# Redesigning a nanobody against a glutathione-dependent peroxiredoxin

Our target is a glutathione-dependent peroxiredoxin from Paracoccaceae: MSIKPGDRLPEATLTRLSANGPDPVKLSDLTTGRKVVIFGLPGPFTGTCSTSHLPSFMRTAQAFKDKGVDEIICIAVNDAWVMDAWDKATGAGAAGVTLLADHASELTKALGQELTVPAIGFFSRSKRFALVAEDGVITHLQEEVAPGACDLTTGETLLSAL

Our starting nanobody, numbered sequentially rather than by an antibody scheme, is: EVQLLESGGGEVQPGGSLRLSCAASGFSVRTSILSWYRQAPGKQREWVSTIDKNGYLMYAESVKGRFTISRDNAKNTLYLQMSSLRAEDTAVYYCAKLELLNPLDPDDFHLYWGQGTLVTVKP

This is the structural model for those sequences.
Amino acid sequence: MSIKPGDRLPEATLTRLSANGPDPVKLSDLTTGRKVVIFGLPGPFTGTCSTSHLPSFMRTAQAFKDKGVDEIICIAVNDAWVMDAWDKATGAGAAGVTLLADHASELTKALGQELTVPAIGFFSRSKRFALVAEDGVITHLQEEVAPGACDLTTGETLLSAL
Amino acid sequence: EVQLLESGGGEVQPGGSLRLSCAASGFSVRTSILSWYRQAPGKQREWVSTIDKNGYLMYAESVKGRFTISRDNAKNTLYLQMSSLRAEDTAVYYCAKLELLNPLDPDDFHLYWGQGTLVTVKP
């Protein structure tokens, strides 16, 4: 079943690179009692993700905080080392966007956002989406409609829907 | 203009067979990366099978050994031969063409979709 506004975020464990290697991050530890933005995309270091989608949330991070958002979280299906390298390359963390690895596609599949395009090596990757959740309950969900688009899921578009 | 037109869906008993067709226009199936996807009621669209431009075939685990993807370059048509059908195979089946908008950037792609053809496997 596809996730929609009013649904509770699924349980999931993501990963983040620390000084001691990959650390598990329970989604509920980030979302309980908090207002969060979660957005997903097909991959770190890819063109649209790096030049459009992620930067749109970096630009709007303060505006989201002004509306009571406690954290802006980007997920991608990859390992924590790749996500850390992408953070360093983009400055996402410094701009207020937390990058987390959904290394087994656990959250991505549970959200109904799985993208499999084998000819380009995408297996169980994330579609481009953006959502807002309050205390673990989804209040807004944006998904792209036009092929190849990065429009409805940008920081600016999600912000205007709040 | 890229167009994909699926046909061949219908009702079938468990264990039965169907062949789906996807008539293509505006491009050559010979040089294209083509796929079948399916969407069951209330479910997300899921990948079923792919044939690449070199004829390399890929299948989702759930259909391996039961489904066969092929193409007829002379008719410019993609096929999905389905056998040993099960109730869980009930879905709208979509033909798709993958276009890489920038070959150096894999997230810059477009999937062209047909309108779909319904396959119903009776309980």

Every structure and outcome here comes from prediction, and no affinity has been measured.

## Design 1: p.Asp105Thr and p.Phe109Gln

When p.Asp105Thr and p.Phe109Gln enter the binder's CDR3 loop, the predicted complex is far weaker. Originally, Asp105 hydrogen-bonds to the backbone of target Gly47 and Thr48, while Phe109 lies against target Leu115, Val117, Ile120 and Phe122. Polar glutamine plausibly suits that hydrophobic patch poorly, but we get no reliable structure, and either replacement could be responsible. The starting nanobody remains the current lead.

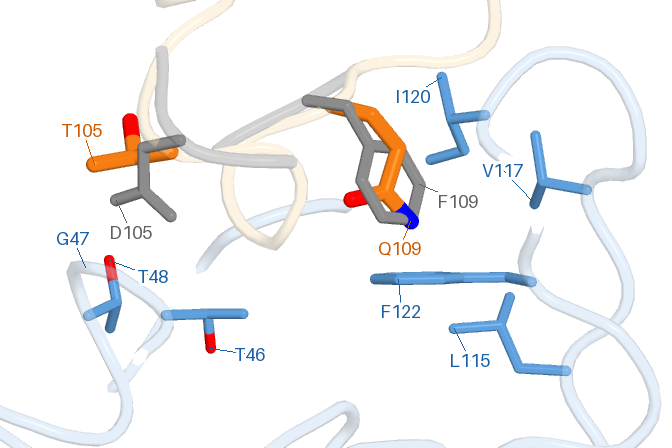
Here are p.Asp105Thr and p.Phe109Gln, old side chains gray and new ones orange, with target residues including Gly47, Thr48, Val117 and Phe122 in blue. Dashes in these pictures mark polar contacts in a single prediction; the text goes by what most predictions agree on, which may be fewer bonds.

## Design 2: p.Pro106Glu and p.Leu111Met

Relative to the current lead, p.Pro106Glu with p.Leu111Met is predicted to bind about the same. Binder Pro106 touches target Thr46, Ile120 and Phe122. Glutamate adds hydrogen bonds to target Thr46 and the Gly47–Cys49 backbone, plus a salt bridge to target Arg128. Meanwhile, binder Leu100 loses target Ile120 and binder Asp105 loses target Gly47, so gains and losses may cancel. Met111 makes no lasting contact, and we keep neither replacement.

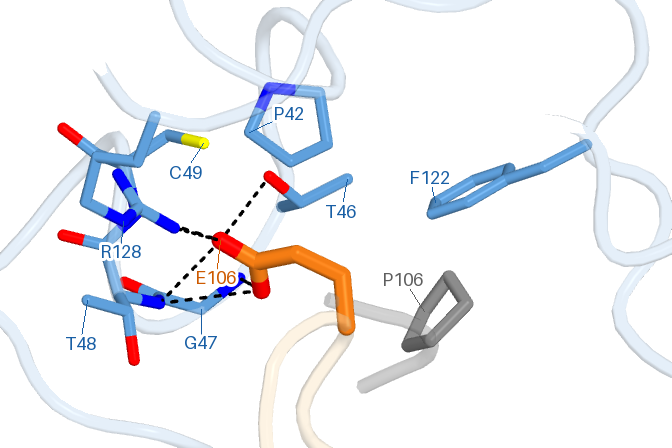
We see p.Pro106Glu with target Thr46, Gly47, Thr48, Cys49 and Arg128.

## Design 3: p.Leu100Ile and p.His110Asp

After p.Leu100Ile and p.His110Asp, the binder is expected to hold the target more tightly than the current lead does. Within CDR3, Ile100 meets target Ile120 just as leucine did. Asp110 gives up histidine's contact with target Pro147, and binder Leu111 takes it over. Perhaps leucine suits the nonpolar proline ring better, though we cannot separate the two replacements. Both are carried forward.

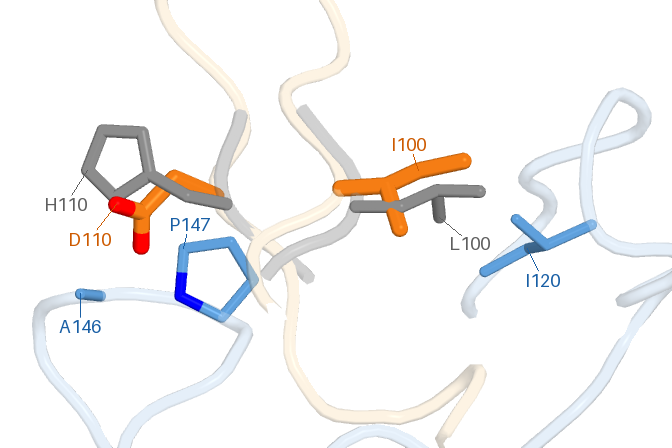
This view shows p.Leu100Ile and p.His110Asp with target Ile120, Ala146 and Pro147.

## Design 4: p.Phe109Met and p.Leu111Lys

As for p.Phe109Met and p.Leu111Lys, the binder ends up with far worse predicted binding. In the current lead, Phe109 covers the hydrophobic patch, shares target Pro147 with Leu111, and makes a backbone hydrogen bond to target Gly148. The new design cannot be placed with confidence. Losing the flat ring, or putting a charge beside the proline, could disrupt this packing.

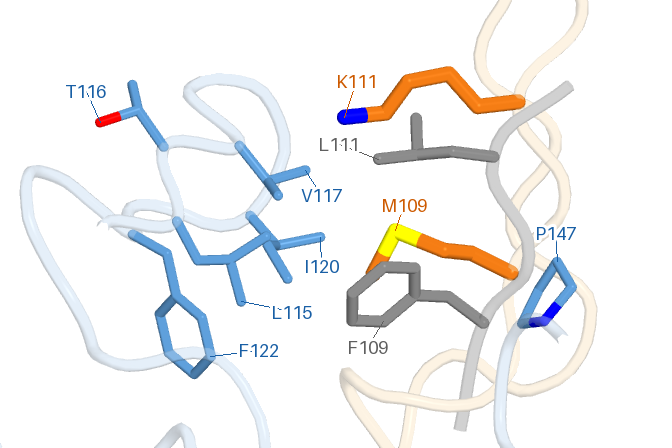
Target Leu115, Val117, Phe122 and Pro147 accompany p.Phe109Met and p.Leu111Lys.

## Design 5: p.Ile33Met and p.Asp107Lys

With p.Ile33Met and p.Asp107Lys introduced, the modelled complex is much weaker, and its geometry is uncertain. Ile33, in CDR1, normally touches target Ala119. Asp107, in CDR3, hydrogen-bonds to target Thr46 and the Gly47–Cys49 backbone, and pairs with target Arg128. Backbone amides at the start of a helix, beside an arginine, form a classic site for a negative charge. Lysine is therefore the natural suspect, although it is not tested alone.

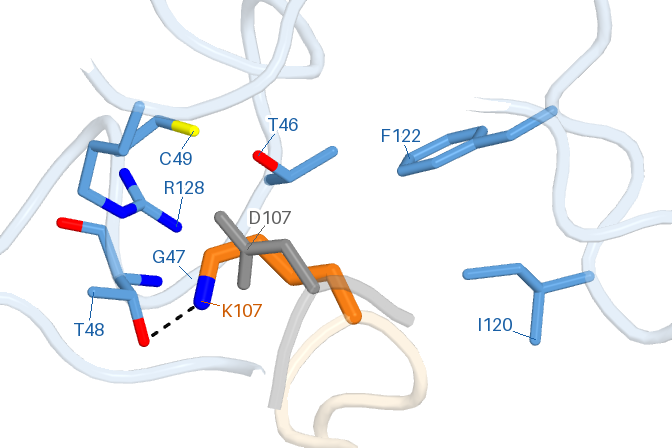
Here p.Asp107Lys appears with target Thr46 through Cys49 and Arg128.

## Design 6: p.Ile33Met and p.Pro106Met

Compared with the current lead, p.Ile33Met plus p.Pro106Met is expected to bind far worse. Binder Pro106 rests on target Thr46 and Phe122, and its ring may help shape CDR3. With no dependable new structure, we cannot tell whether the trouble lies there or in lengthening the side chain facing target Ala119.

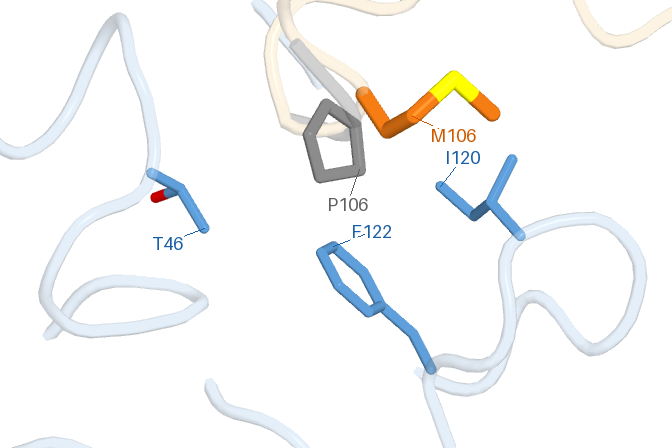
We see p.Pro106Met beside target Thr46, Ile120 and Phe122.

## Design 7: p.Asn54Gly and p.Asp110His

After p.Asn54Gly and p.Asp110His, the binder's predicted grip is looser than the current lead's. Position 54, in CDR2, has no stable target contact either way. The restored His110 reclaims target Pro147 from binder Leu111, and binder Pro106 loses target Phe122. That fits our idea that leucine is the better partner for Pro147, so the current lead stands.

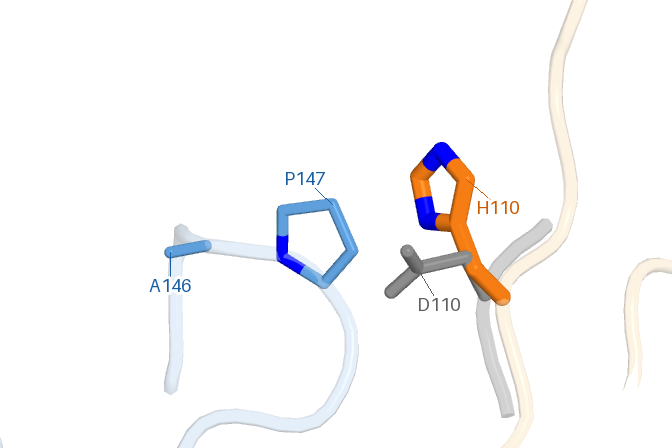
This is p.Asp110His with target Ala146 and Pro147.

## Design 8: p.Met58Val and p.Leu111Tyr

Turning to p.Met58Val and p.Leu111Tyr, computed binding ends up far worse, with no trustworthy arrangement of the partners. In the current lead, Met58 in CDR2 lies on target Pro118, and Leu111 on target Pro147. Valine may be too short, or tyrosine too bulky, to preserve those contacts.

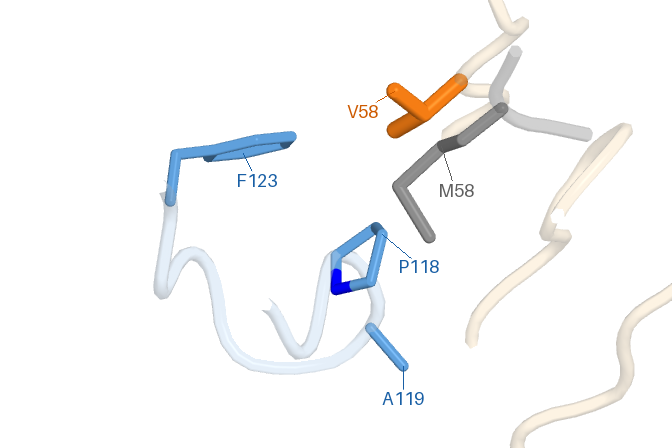
Target Pro118, Ala119 and Phe123 are drawn around p.Met58Val.

## Design 9: p.Asn54Gly and p.Pro106Gln

When p.Asn54Gly and p.Pro106Gln are introduced, the predicted complex is tighter. Gln106 keeps proline's contacts with target Thr46 and Phe122 and adds a hydrogen bond to the backbone of target Ile120. Gly54 still has no regular partner and also appeared in the less favorable design 7, so glutamine is the likelier contributor. This becomes the current lead, with both replacements.

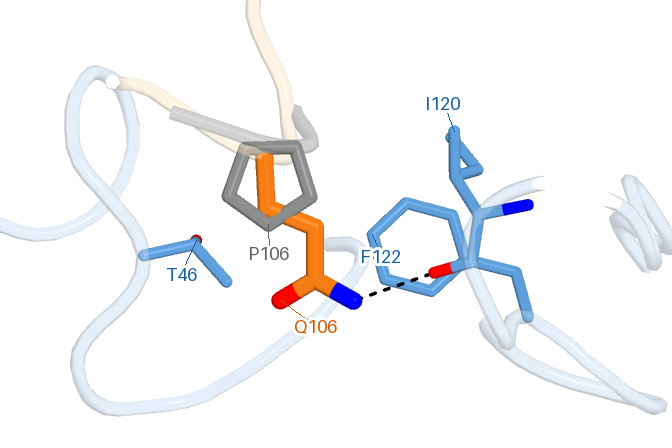
Here is p.Pro106Gln with target Thr46, Ile120 and Phe122.

## Design 10: p.Ile33Met and p.Phe109Val

Against the current lead, p.Ile33Met with p.Phe109Val is predicted to bind much worse. Binder Phe109 spans target Val117, Ile120, Phe122 and Pro147, probably more surface than valine can cover. However, no credible structure emerges, and Met33, replacing the partner of target Ala119, has accompanied a large drop every time.

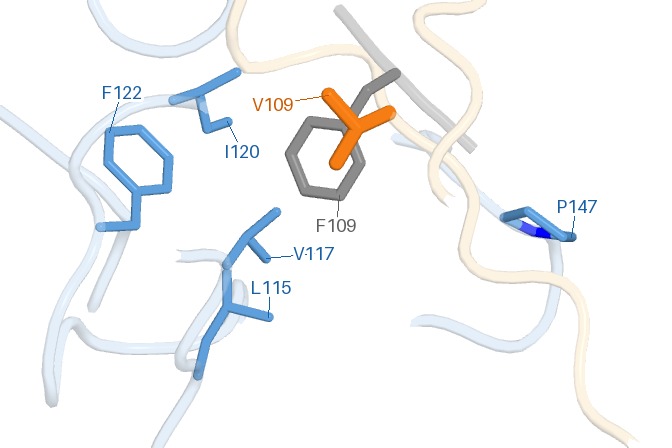
We see p.Phe109Val among target Val117, Ile120, Phe122 and Pro147.

## Design 11: p.Leu98Val and p.Phe109Leu

After p.Leu98Val and p.Phe109Leu, the binder is expected to hold on far more loosely than the current lead. Leu98 and Phe109, both in CDR3, share target Val117, and where their replacements would sit is unresolved. Both are smaller but still nonpolar, which suggests that this patch needs size and shape as well as hydrophobicity.

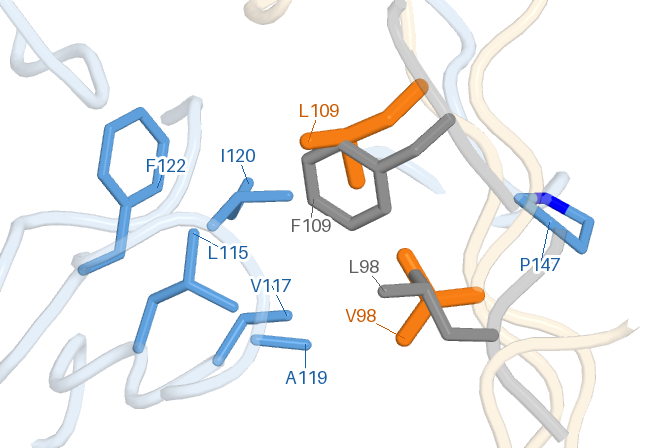
This view shows p.Leu98Val and p.Phe109Leu with target Val117, Ile120 and Phe122.

## Design 12: p.Thr50Met and p.Leu111Pro

As for p.Thr50Met and p.Leu111Pro, predicted binding comes out far worse, without a convincing bound structure. Thr50, in CDR2, only grazes target Pro118, while Leu111 contacts target Pro147. Methionine might crowd the interface, or proline might distort the CDR3 backbone.

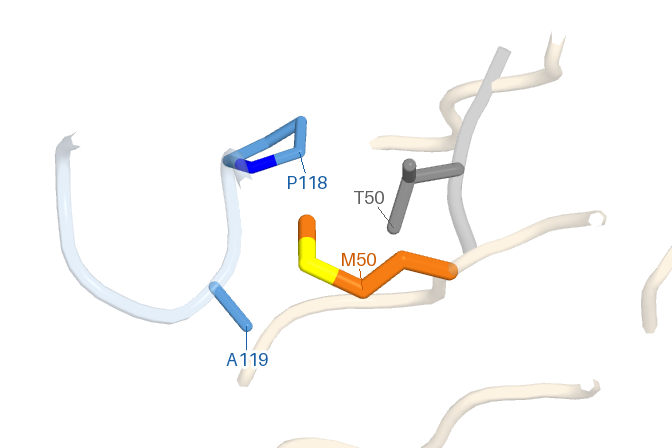
Here p.Thr50Met appears beside target Pro118 and Ala119.

## Design 13: p.Met58Ile and p.Leu98Asn

Once p.Met58Ile and p.Leu98Asn are in place, the computed complex is far weaker. The original side chains rest on target Pro118 and Val117, respectively, and the new contacts cannot be assigned. Burying polar asparagine against valine could be costly, and branched isoleucine may fit less well than flexible methionine.

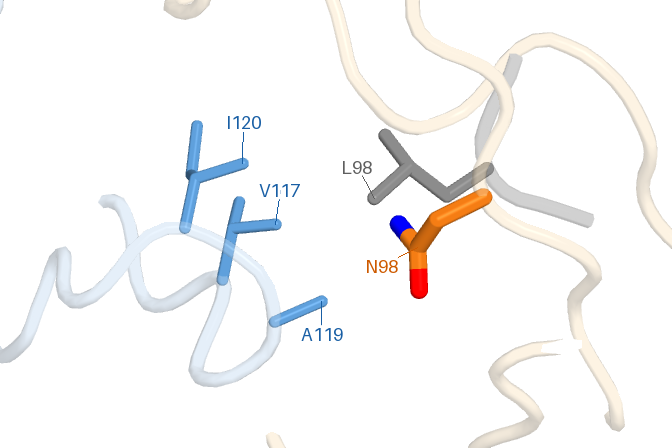
Target Val117, Ala119 and Ile120 accompany p.Leu98Asn.

## Design 14: p.Met58Phe and p.Asp108Ser

Relative to the current lead, p.Met58Phe with p.Asp108Ser is expected to bind about equally well. Phe58 keeps target Pro118 and also reaches target Phe123, while binder position 108 has no persistent contact before or after. There seems to be room for a ring at 58, but the pair brings no clear gain and is not retained.

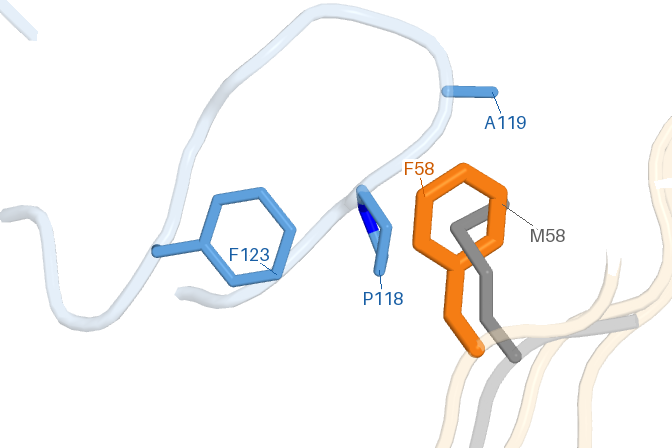
We see p.Met58Phe with target Pro118, Ala119 and Phe123.

## Design 15: p.Leu98Phe and p.Gln106Trp

After p.Leu98Phe and p.Gln106Trp, the modelled hold is far looser than the current lead's. Phe98 extends from target Val117 to Ala119 and Ile120. Trp106 also touches target Ile120, but loses glutamine's hydrogen bond and its contacts with target Thr46 and Phe122. Despite some gains elsewhere, binder Ile100 loses target Ile120, and binder Asp107 loses its hydrogen bond to target Gly47. The larger rings may be displacing better interactions.

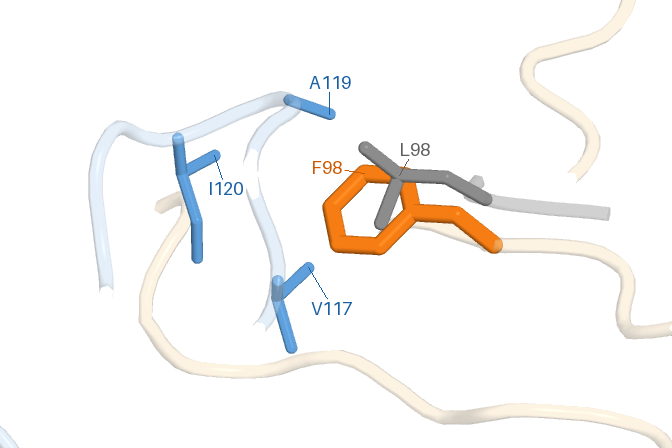
This is p.Leu98Phe with target Val117, Ala119 and Ile120.

## Design 16: p.Tyr56Lys and p.Leu104Arg

With p.Tyr56Lys and p.Leu104Arg, the binder ends up with better predicted binding, and we keep both. Neither position 56 in CDR2 nor 104 in CDR3 touches the target consistently, before or after. Binder Asp107 gains a contact with target Pro42, but the contacts do not really explain this result.

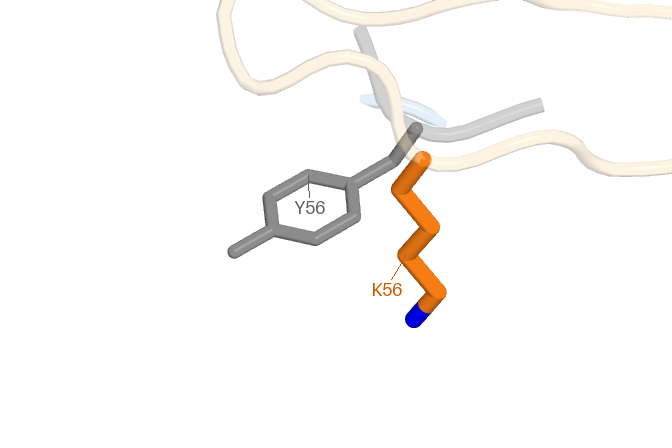
Here is p.Tyr56Lys, with no target residue near enough to draw.

## What this target wants from a binder

Design 16 is our best overall, predicted to bind far better than the start, with a confidently modelled interface. It carries p.Asn54Gly, p.Tyr56Lys, p.Leu100Ile, p.Leu104Arg, p.Pro106Gln and p.His110Asp.

Its sequence is: EVQLLESGGGEVQPGGSLRLSCAASGFSVRTSILSWYRQAPGKQREWVSTIDKGGKLMYAESVKGRFTISRDNAKNTLYLQMSSLRAEDTAVYYCAKLEILNPRDQDDFDLYWGQGTLVTVKP

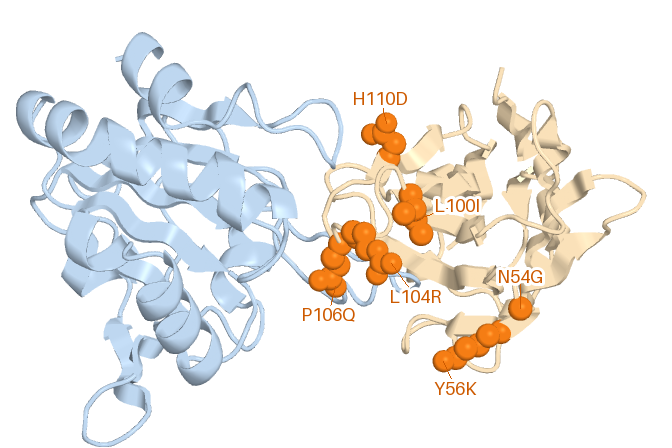
The whole final complex shows the target in pale blue, the binder in pale orange and the changed side chains as orange spheres.

The predictions favor a CDR3 that combines a negative charge with fitted hydrophobic packing. Binder Asp107 supplies the charge for target Thr46 through Cys49 and Arg128, while binder Gln106 hydrogen-bonds to the target backbone nearby. Binder Phe109, Leu98 and Ile100 supply an aromatic ring and medium-sized aliphatic side chains for the patch around target Val117, Ile120 and Phe122.

Around that core, binder Ile33 meets target Ala119, and methionine or phenylalanine at binder position 58 covers target Pro118. Framework residues Tyr37, Gln44 and Trp47 also contact the target, though they are never varied.

The predictions disfavor designs that reverse the charge at binder position 107, remove the ring at 109, change Leu98, or put methionine at 33. Because replacements always come in pairs, each warning is an inference. Finally, extra contacts alone do not ensure better predicted binding, so we should always ask what a new side chain displaces.